Side chains at the interface between a minibinder and ribosomal RNA large subunit methyltransferase H

Let's begin with an arginine. It sits on a helix of our target, ribosomal RNA large subunit methyltransferase H, one turn from a glutamate, so an approaching binder meets both charges side by side. In one direction lies a hydrophobic patch of leucines, valine and isoleucine, and in the other the target's largely polar C-terminal tail.

Here is the target: MQIQLLAVGTKMPTWVTEGFNEYKKRFPADCKLVLHEIAAQKRTRKADLNRVMQQEGKSLLQAIPKGNRIVTLEVKGQAWDTPKLAQQLEKWQMDGRDVTLLIGGPEGLSDECLAAAEQRWSLSKLTLPHPVVRLIVAESLYRAWSLNNNHPYHRE

And here is our starting minibinder, 67 residues long: SDSPSEEAIVEADIELRLKAMRRILDAFREENGGPPTEEQKEAVLEIFKDPGNRRRTRRVEEVIAEQ

The two are predicted to dock like this:
Amino acid sequence: MQIQLLAVGTKMPTWVTEGFNEYKKRFPADCKLVLHEIAAQKRTRKADLNRVMQQEGKSLLQAIPKGNRIVTLEVKGQAWDTPKLAQQLEKWQMDGRDVTLLIGGPEGLSDECLAAAEQRWSLSKLTLPHPVVRLIVAESLYRAWSLNNNHPYHRE
Amino acid sequence: SDSPSEEAIVEADIELRLKAMRRILDAFREENGGPPTEEQKEAVLEIFKDPGNRRRTRRVEEVIAEQ
Repeated sequence: MQIQLLAVGTKMPTWVTEGFNEYKKRFPADCKLVLHEIAAQKRTRKADLNRVMQQEGKSLLQAIPKGNRIVTLEVKGQAWDTPKLAQQLEKWQMDGRDVTLLIGGPEGLSDECLAAAEQRWSLSKLTLPHPVVRLIVAESLYRAWSLNNNHPYHRE
Repeated sequence: SDSPSEEAIVEADIELRLKAMRRILDAFREENGGPPTEEQKEAVLEIFKDPGNRRRTRRVEEVIAEQ
């Protein structure tokens, strides 16, 4: 199974890239974590942020591999603690489809993206800084994987 | 423990998580132009806490207390 983080935004700070890669490299071949970045639309002072969000949503949807399970990251989604996320990860592996996690730009995901989702996941009720979302997702998924595999990262 | 390498692996794993937490708290600090707010610290705690693991929960709480 591959889990693809499909995220709006390129040219992240080095610490984001390094932090993500520290977790990515720890995933085994049968549960791979990958990042696919979508170019952010230009946000000028006169930009229509709703139109920017809709265009980024279209780009995200076009990049989803056929037959993937679609999961969105958004504030109003379900809050999954480590045991619950570990249960979701097991369900995804048993289902056998690859998984695409959608991460929008600063304004969030379009209604089209939300409508396409089979599941909606909330990291926090607080809006998080855009660059950190992918790092939090990588750590959260690795922690859940560690729980399922009795790895020291989560083992009591 | 079986060996020094196992305990070293556990400690390195904990440090990796704490490093991620500090980076996120630093991102809030940069965004605020000052310390993370209590609400921001609570959000990071909720994301990274591990209620079934006292060792990691204590380490996570210590990072929050430093802020």

The arginine is target Arg143, and its neighbor is Glu139. The binder addresses this surface mainly with its first two helices and the loop leading into its third. Every structure and outcome we discuss is a computer prediction, with nothing measured at the bench. We compare each mutant with the parent, meaning the best design so far, and edits always refer to binder residues.

1. We start with p.Asp50Lys, in the loop after helix 2, where the aspartate forms a hydrogen bond with target His154. The modelled interaction gets weaker, and we keep the parent. Lysine only grazes target Arg143, Tyr153 and His154, and binder Arg56 loses hydrogen bonds to the backbone of the tail. Reversing the charge probably costs twice, removing a hydrogen bond acceptor and placing a positive group near Arg143.

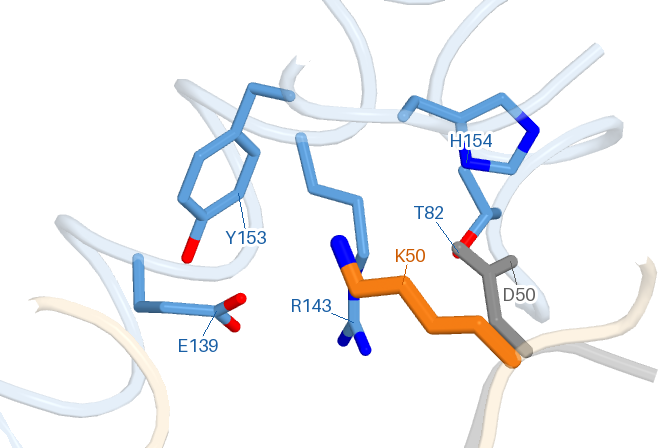
Here is p.Asp50Lys, with the old side chain gray, the new one orange, and target residues, including Arg143, Tyr153 and His154, blue. Here and below, any dashes link polar atoms that lie close in one sampled model; some don't hold up in repeat predictions, and the text doesn't count them.

2. In the same loop, p.Gly52Asn replaces a glycine that just brushes target Glu156. This edit is expected to hurt, so we leave it behind. Asparagine makes only glancing contact with target His154, Arg155 and Glu156, while binder Asp13 and Arg17 lose their hydrogen bonds to the backbone of target Tyr153. Glycine may permit a loop shape that asparagine holds less comfortably.

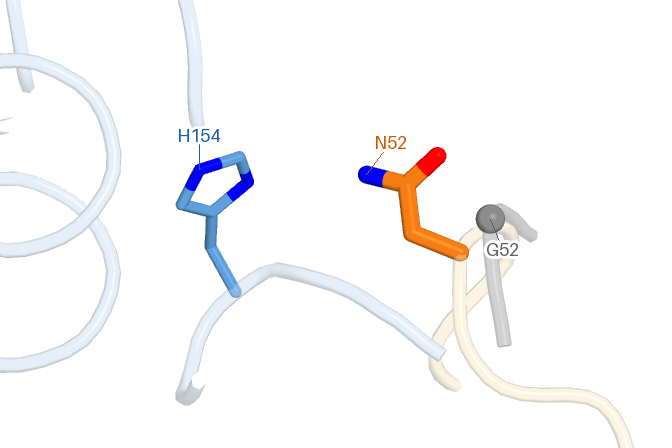
We see p.Gly52Asn near target His154, with the old binder laid onto the new pose.

3. Now take p.Lys49Arg, at a loop residue whose backbone forms a hydrogen bond with target Arg143. The modelled interaction is essentially unchanged, and lysine stays. The arginine is left with only a faint contact to Arg143. Since the original bond uses the main chain, exchanging one long, positive side chain for another presumably has little to offer.

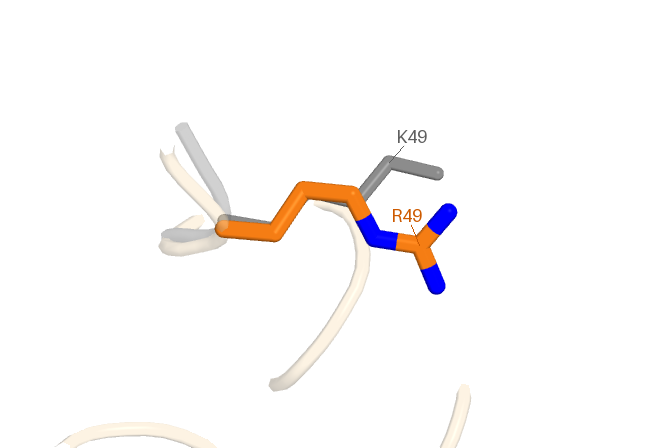
This is p.Lys49Arg, with no target residue close enough to be drawn.

4. We move to helix 1 for p.Ile24Trp. The isoleucine rests against target Val132 and Ile136, in the hydrophobic patch. Here the modelled interaction gets far weaker, and the mutant is dropped. The binder can no longer be placed reliably on the target, so we have no new contacts to interpret. A reasonable guess is that the large, rigid indole simply does not fit.

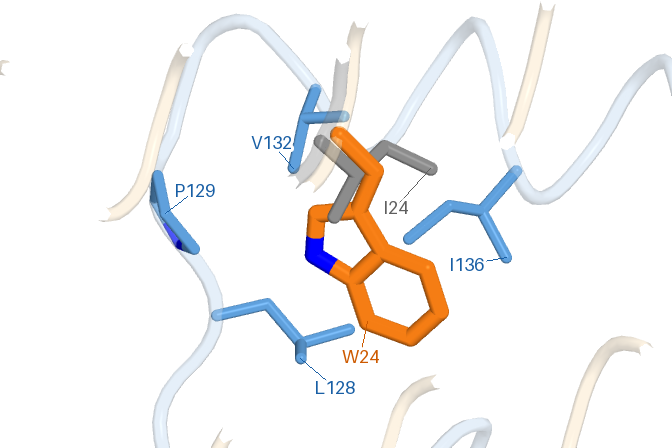
The site of p.Ile24Trp is shown with target Leu128, Pro129, Val132 and Ile136.

5. One turn along, p.Phe28Glu changes a ring that lies against target Leu126 and Pro129. The edit is expected to hurt, and we retain phenylalanine. The binder adopts a different pose, with glutamate hydrogen bonding to target Ser124 and leaning on Lys125 and Leu126. A carboxylate is costly to bury, and the new polar contact apparently cannot replace a ring covering nonpolar surface.

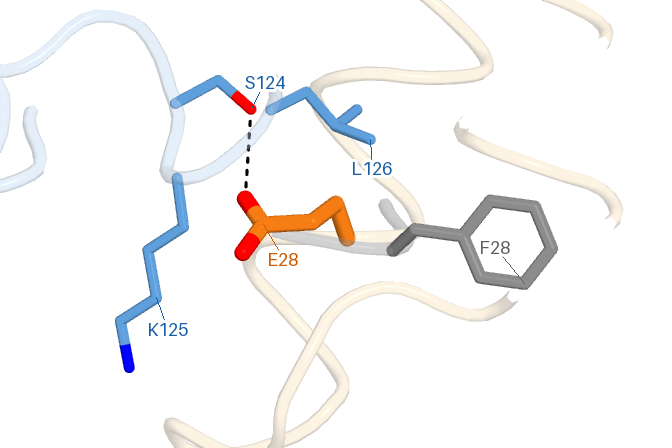
Target Ser124, Lys125 and Leu126 accompany p.Phe28Glu, with the old binder laid onto the new pose.

6. On helix 2, p.Gln40Tyr replaces a glutamine that also sits against target Leu126. We get a weaker modelled interaction, so the parent stands. Tyrosine reaches both Leu126 and Pro129 of the target, but binder Phe28 loses its hold on that proline, and binder Arg17 and Asp50 lose hydrogen bonds to the tail. The new ring may be competing for surface that a neighbor already covers.

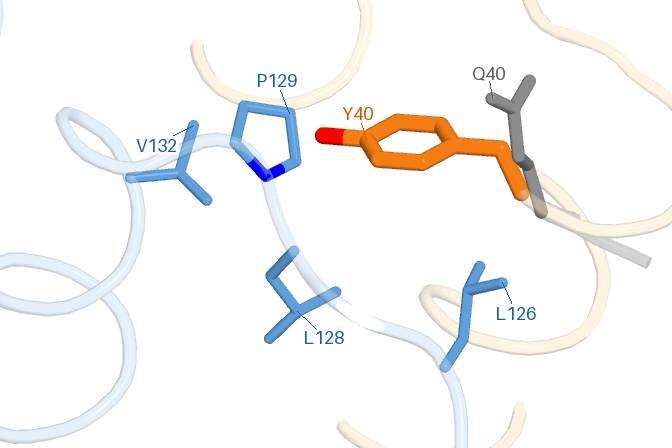
This view shows p.Gln40Tyr with target Leu126, Leu128, Pro129 and Val132.

7. What about p.Ala20Met, in the middle of helix 1, where alanine touches target Leu135? It is expected neither to help nor to hurt, and we keep alanine. Methionine holds on to Leu135 and extends to target Gly19, while other contacts along the helix come and go. There seems to be room for a flexible side chain, but no net reward for filling it.

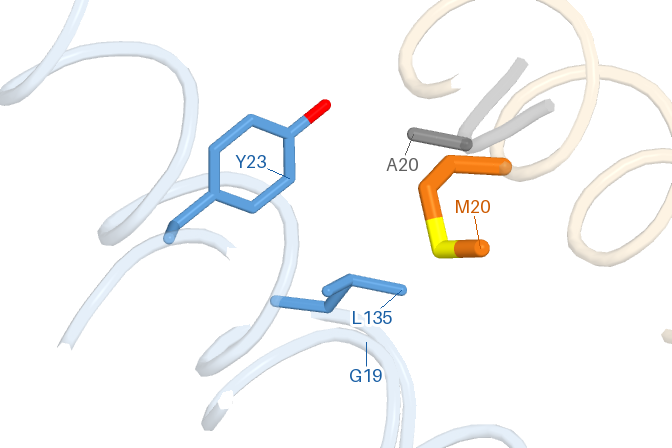
Here p.Ala20Met appears with target Gly19, Tyr23 and Leu135.

8. At the binder's N-terminus, p.Asp2Leu alters a loop residue with no lasting target contact. The modelled interaction gets stronger, and this mutant becomes the parent. Leucine itself only skims target Pro152 and Arg155. However, binder Glu6 now meets Pro152, Val10 meets target Tyr153, and Asp13 forms a hydrogen bond with target Tyr142, although Asp13 and Arg17 give up some earlier contacts. The benefit may come from helix 1 settling differently against the tail.

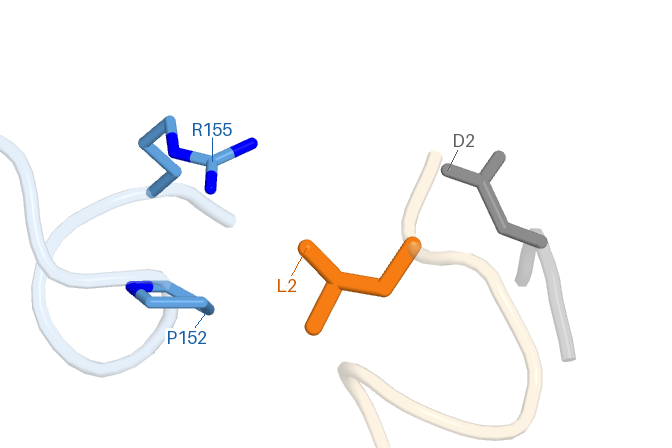
We see p.Asp2Leu beside target Pro152 and Arg155, with the old binder laid onto the new pose.

9. Consider p.Arg17Ala, on helix 1. This arginine lies against target Glu139 and forms a salt bridge with it, close to the like charge of target Arg143. The edit is expected to help, and we carry it forward. Alanine makes a backbone hydrogen bond to target Tyr23. Meanwhile Arg143 trades a salt bridge with binder Asp13 for one with Asp50 and gains a hydrogen bond to the backbone of binder Ile47. Relief from repulsion and crowding plausibly outweighs the lost pairing with Glu139.

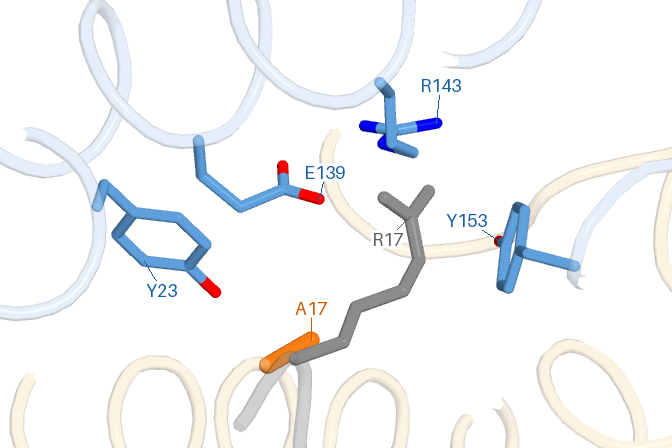
Target Tyr23, Glu139, Arg143 and Tyr153 are drawn around p.Arg17Ala.

10. With p.Ile24Val, we return to the helix 1 residue that contacts target Val132 and Ile136. The result is a stronger modelled interaction, and valine joins the parent. It keeps both contacts with one carbon fewer, while binder Ala27 gains target Pro129 and binder Phe28 gains target Leu126 and Leu128. Together with the tryptophan result, this suggests a tight spot, where a smaller side chain lets its neighbors settle closer.

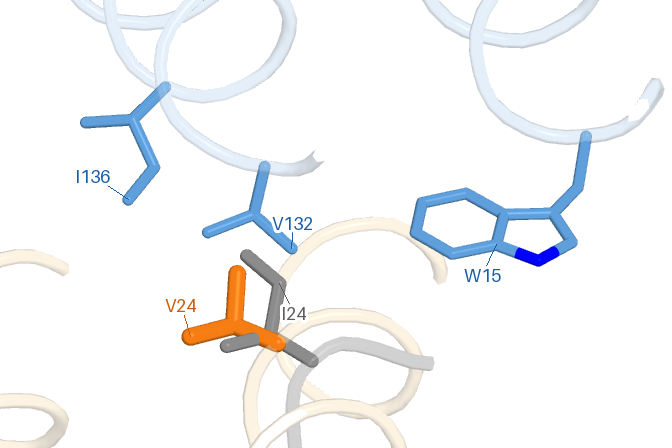
This is p.Ile24Val with target Trp15, Val132 and Ile136.

11. On helix 2, p.Ala43Gly removes a methyl group that touches target Leu126. The modelled interaction holds about level, so alanine remains. Glycine hardly reaches Leu126, binder Ile47 exchanges target Leu128 for Ser124, and binder Gln40 and Phe48 lose some packing. The contacts don't explain why those losses cost so little.

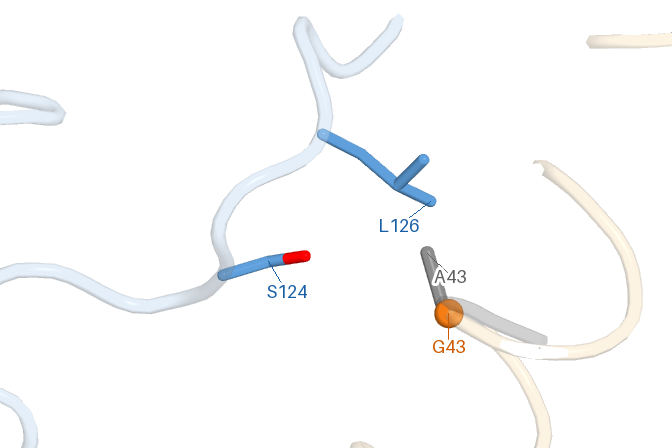
The edit p.Ala43Gly is shown beside target Ser124 and Leu126.

12. A turn earlier, p.Glu39Ile changes another residue resting on target Leu126. We see no real change in the modelled interaction, and keep glutamate. Isoleucine contacts the same leucine, while binder Leu2 loses contact with target Arg155. Perhaps the carbon portion of glutamate already supplies what packing this position can offer.

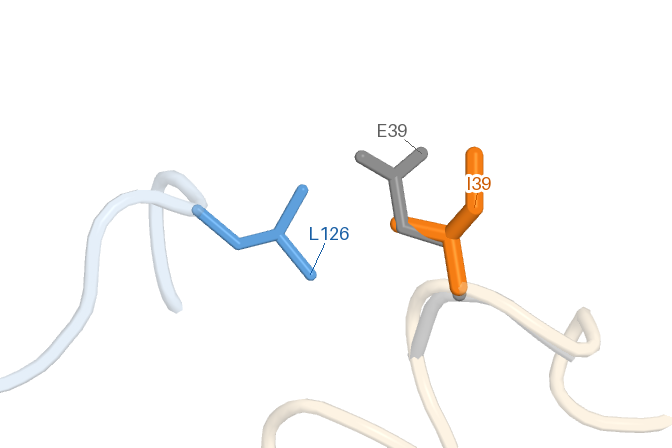
Here is p.Glu39Ile next to target Leu126.

13. Next door, p.Gln40Asp puts a shorter, charged side chain in place of the glutamine on target Leu126. This is expected to make little difference, and is not adopted. Aspartate scarcely reaches the leucine, and the other contacts persist. That suggests glutamine's own packing contributes little.

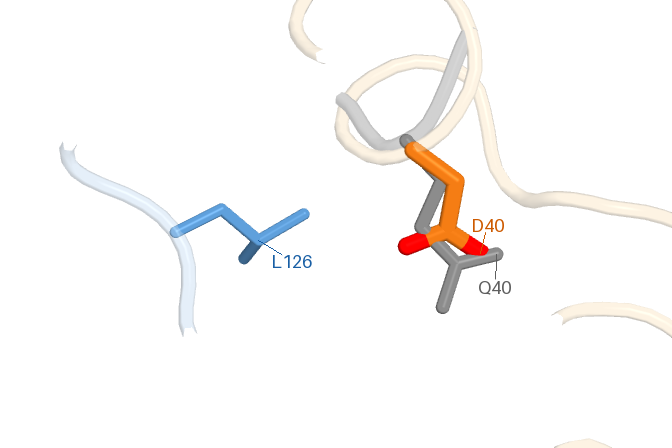
Target Leu126 is drawn with p.Gln40Asp.

14. Toward the end of helix 1, p.Glu31Asp shortens a glutamate in marginal contact with target Pro129. The modelled interaction stays much the same, and the parent is retained. Aspartate is just as loosely engaged with the proline, as we might expect at the rim of an interface.

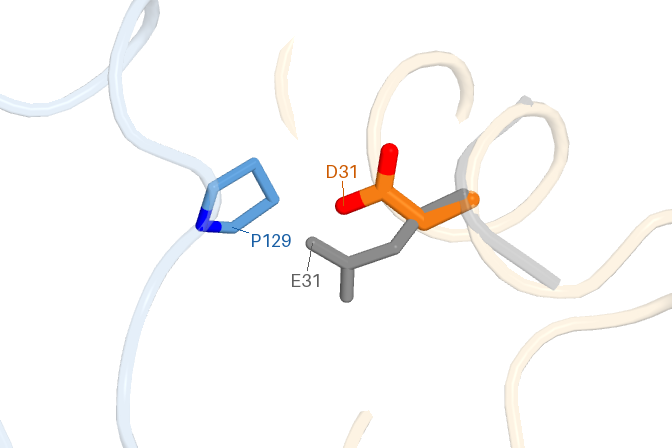
This close-up shows p.Glu31Asp and target Pro129.

15. Back on helix 2, p.Gln40Leu swaps the glutamine against target Leu126 for a hydrocarbon side chain. The edit is expected to hurt, and glutamine stays. The new leucine only brushes Leu126, and binder Phe28 loses its contact there, though binder Ile47 picks up target Ser124. Both leucine and tyrosine disturb Phe28, whereas aspartate does not, so hydrophobic residues here may interfere with that ring's packing.

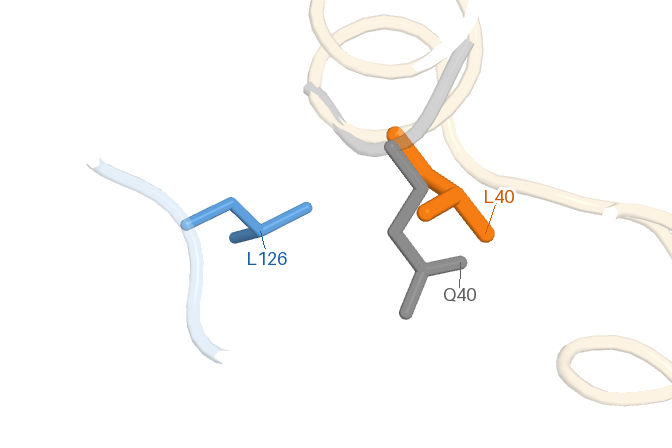
We see p.Gln40Leu alongside target Leu126.

16. On helix 1, p.Asp13Glu lengthens an aspartate that forms a salt bridge with target Arg26 and hydrogen bonds with target Tyr142 and His151. The modelled interaction is about as strong as before, and we stay with aspartate. Glutamate preserves the salt bridge and lies against all three residues, but loses the hydrogen bonds. Added packing may compensate, or the charge may be what matters most.

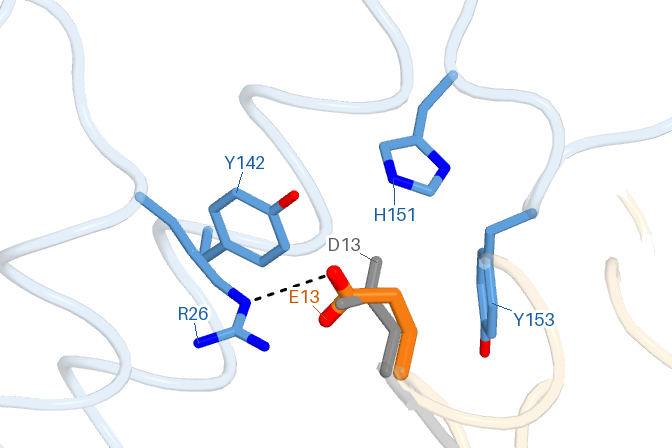
Target Arg26, Tyr142, His151 and Tyr153 frame p.Asp13Glu.

17. Further along that helix, p.Arg23Lys replaces an arginine lying across target Trp15 and Leu135. The expected effect is neutral, so arginine is kept. Lysine retains the tryptophan contact without the leucine, and binder Leu2 slips away from target Arg155. Either long side chain seems able to cover the indole adequately.

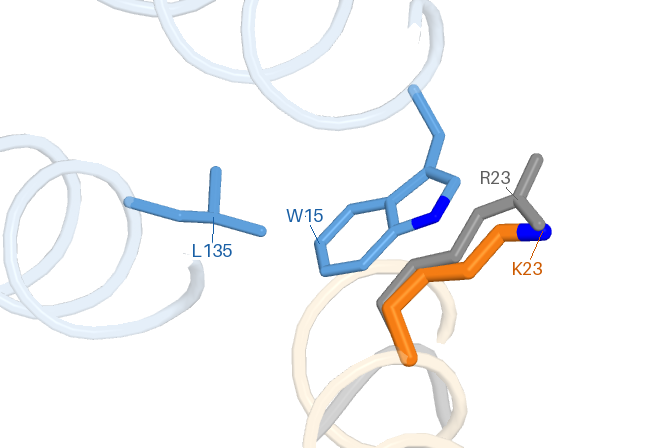
Here p.Arg23Lys is drawn with target Trp15 and Leu135.

18. On helix 3, p.Arg54Lys changes an arginine that lightly touches target Glu156. The modelled interaction hardly moves, and the parent stands. Lysine finds no stable partner, and binder Leu2 again loses target Arg155. This position probably lies too far out for a conservative exchange to matter.

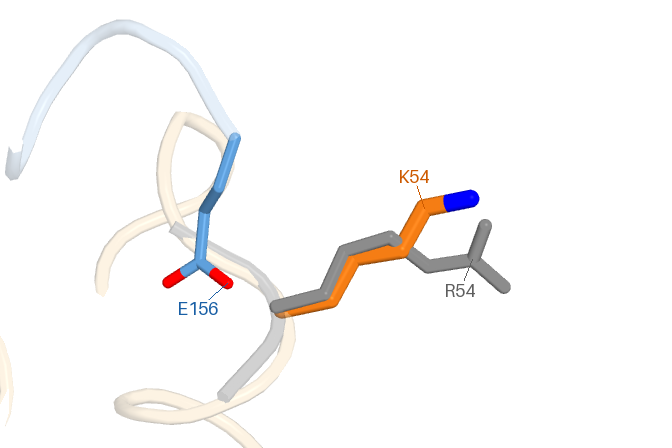
The edit p.Arg54Lys appears with target Glu156.

Our best design is therefore p.Asp2Leu/p.Arg17Ala/p.Ile24Val. Its modelled interaction is far stronger than that of the starting design, and its interface is predicted with confidence.

Here is its sequence: SLSPSEEAIVEADIELALKAMRRVLDAFREENGGPPTEEQKEAVLEIFKDPGNRRRTRRVEEVIAEQ

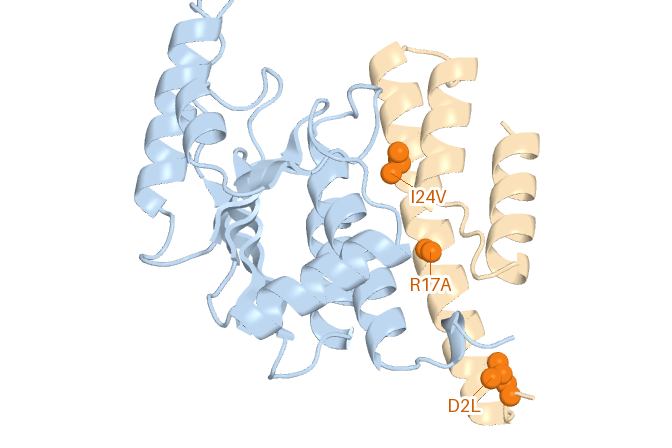
The whole final complex has the target in pale blue, the binder in pale orange, and side chains that differ from the start as orange spheres.

So what does this target want? At the hydrophobic patch, the predictions favor a close fit: a compact valine at binder position 24 against target Val132 and Ile136, and a phenylalanine at 28 over target Leu126, Leu128 and Pro129. Binder Ile47 and Phe48 add to that surface, though no mutant tests them. Binder position 40 does best with a modest polar residue, glutamine or aspartate.

On the polar side, they favor a small, neutral residue at binder position 17, an aspartate at 50 to pair with target Arg143, and either acid at 13 to pair with target Arg26. Leucine at binder position 2 lies against target Pro152 and Arg155. Target Glu139 still finds a partner in binder Arg56, itself near Arg143, so the placement of a positive charge seems to matter more than its mere presence.

Binder positions 20, 23, 31, 39, 43, 49 and 54 accept the replacements tried without predicted gain. What the predictions ask us to avoid in the binder is bulk at 24 above all, followed by an acid at 28, tyrosine or leucine at 40, a positive side chain at 17 or 50, and asparagine in place of the loop glycine at 52.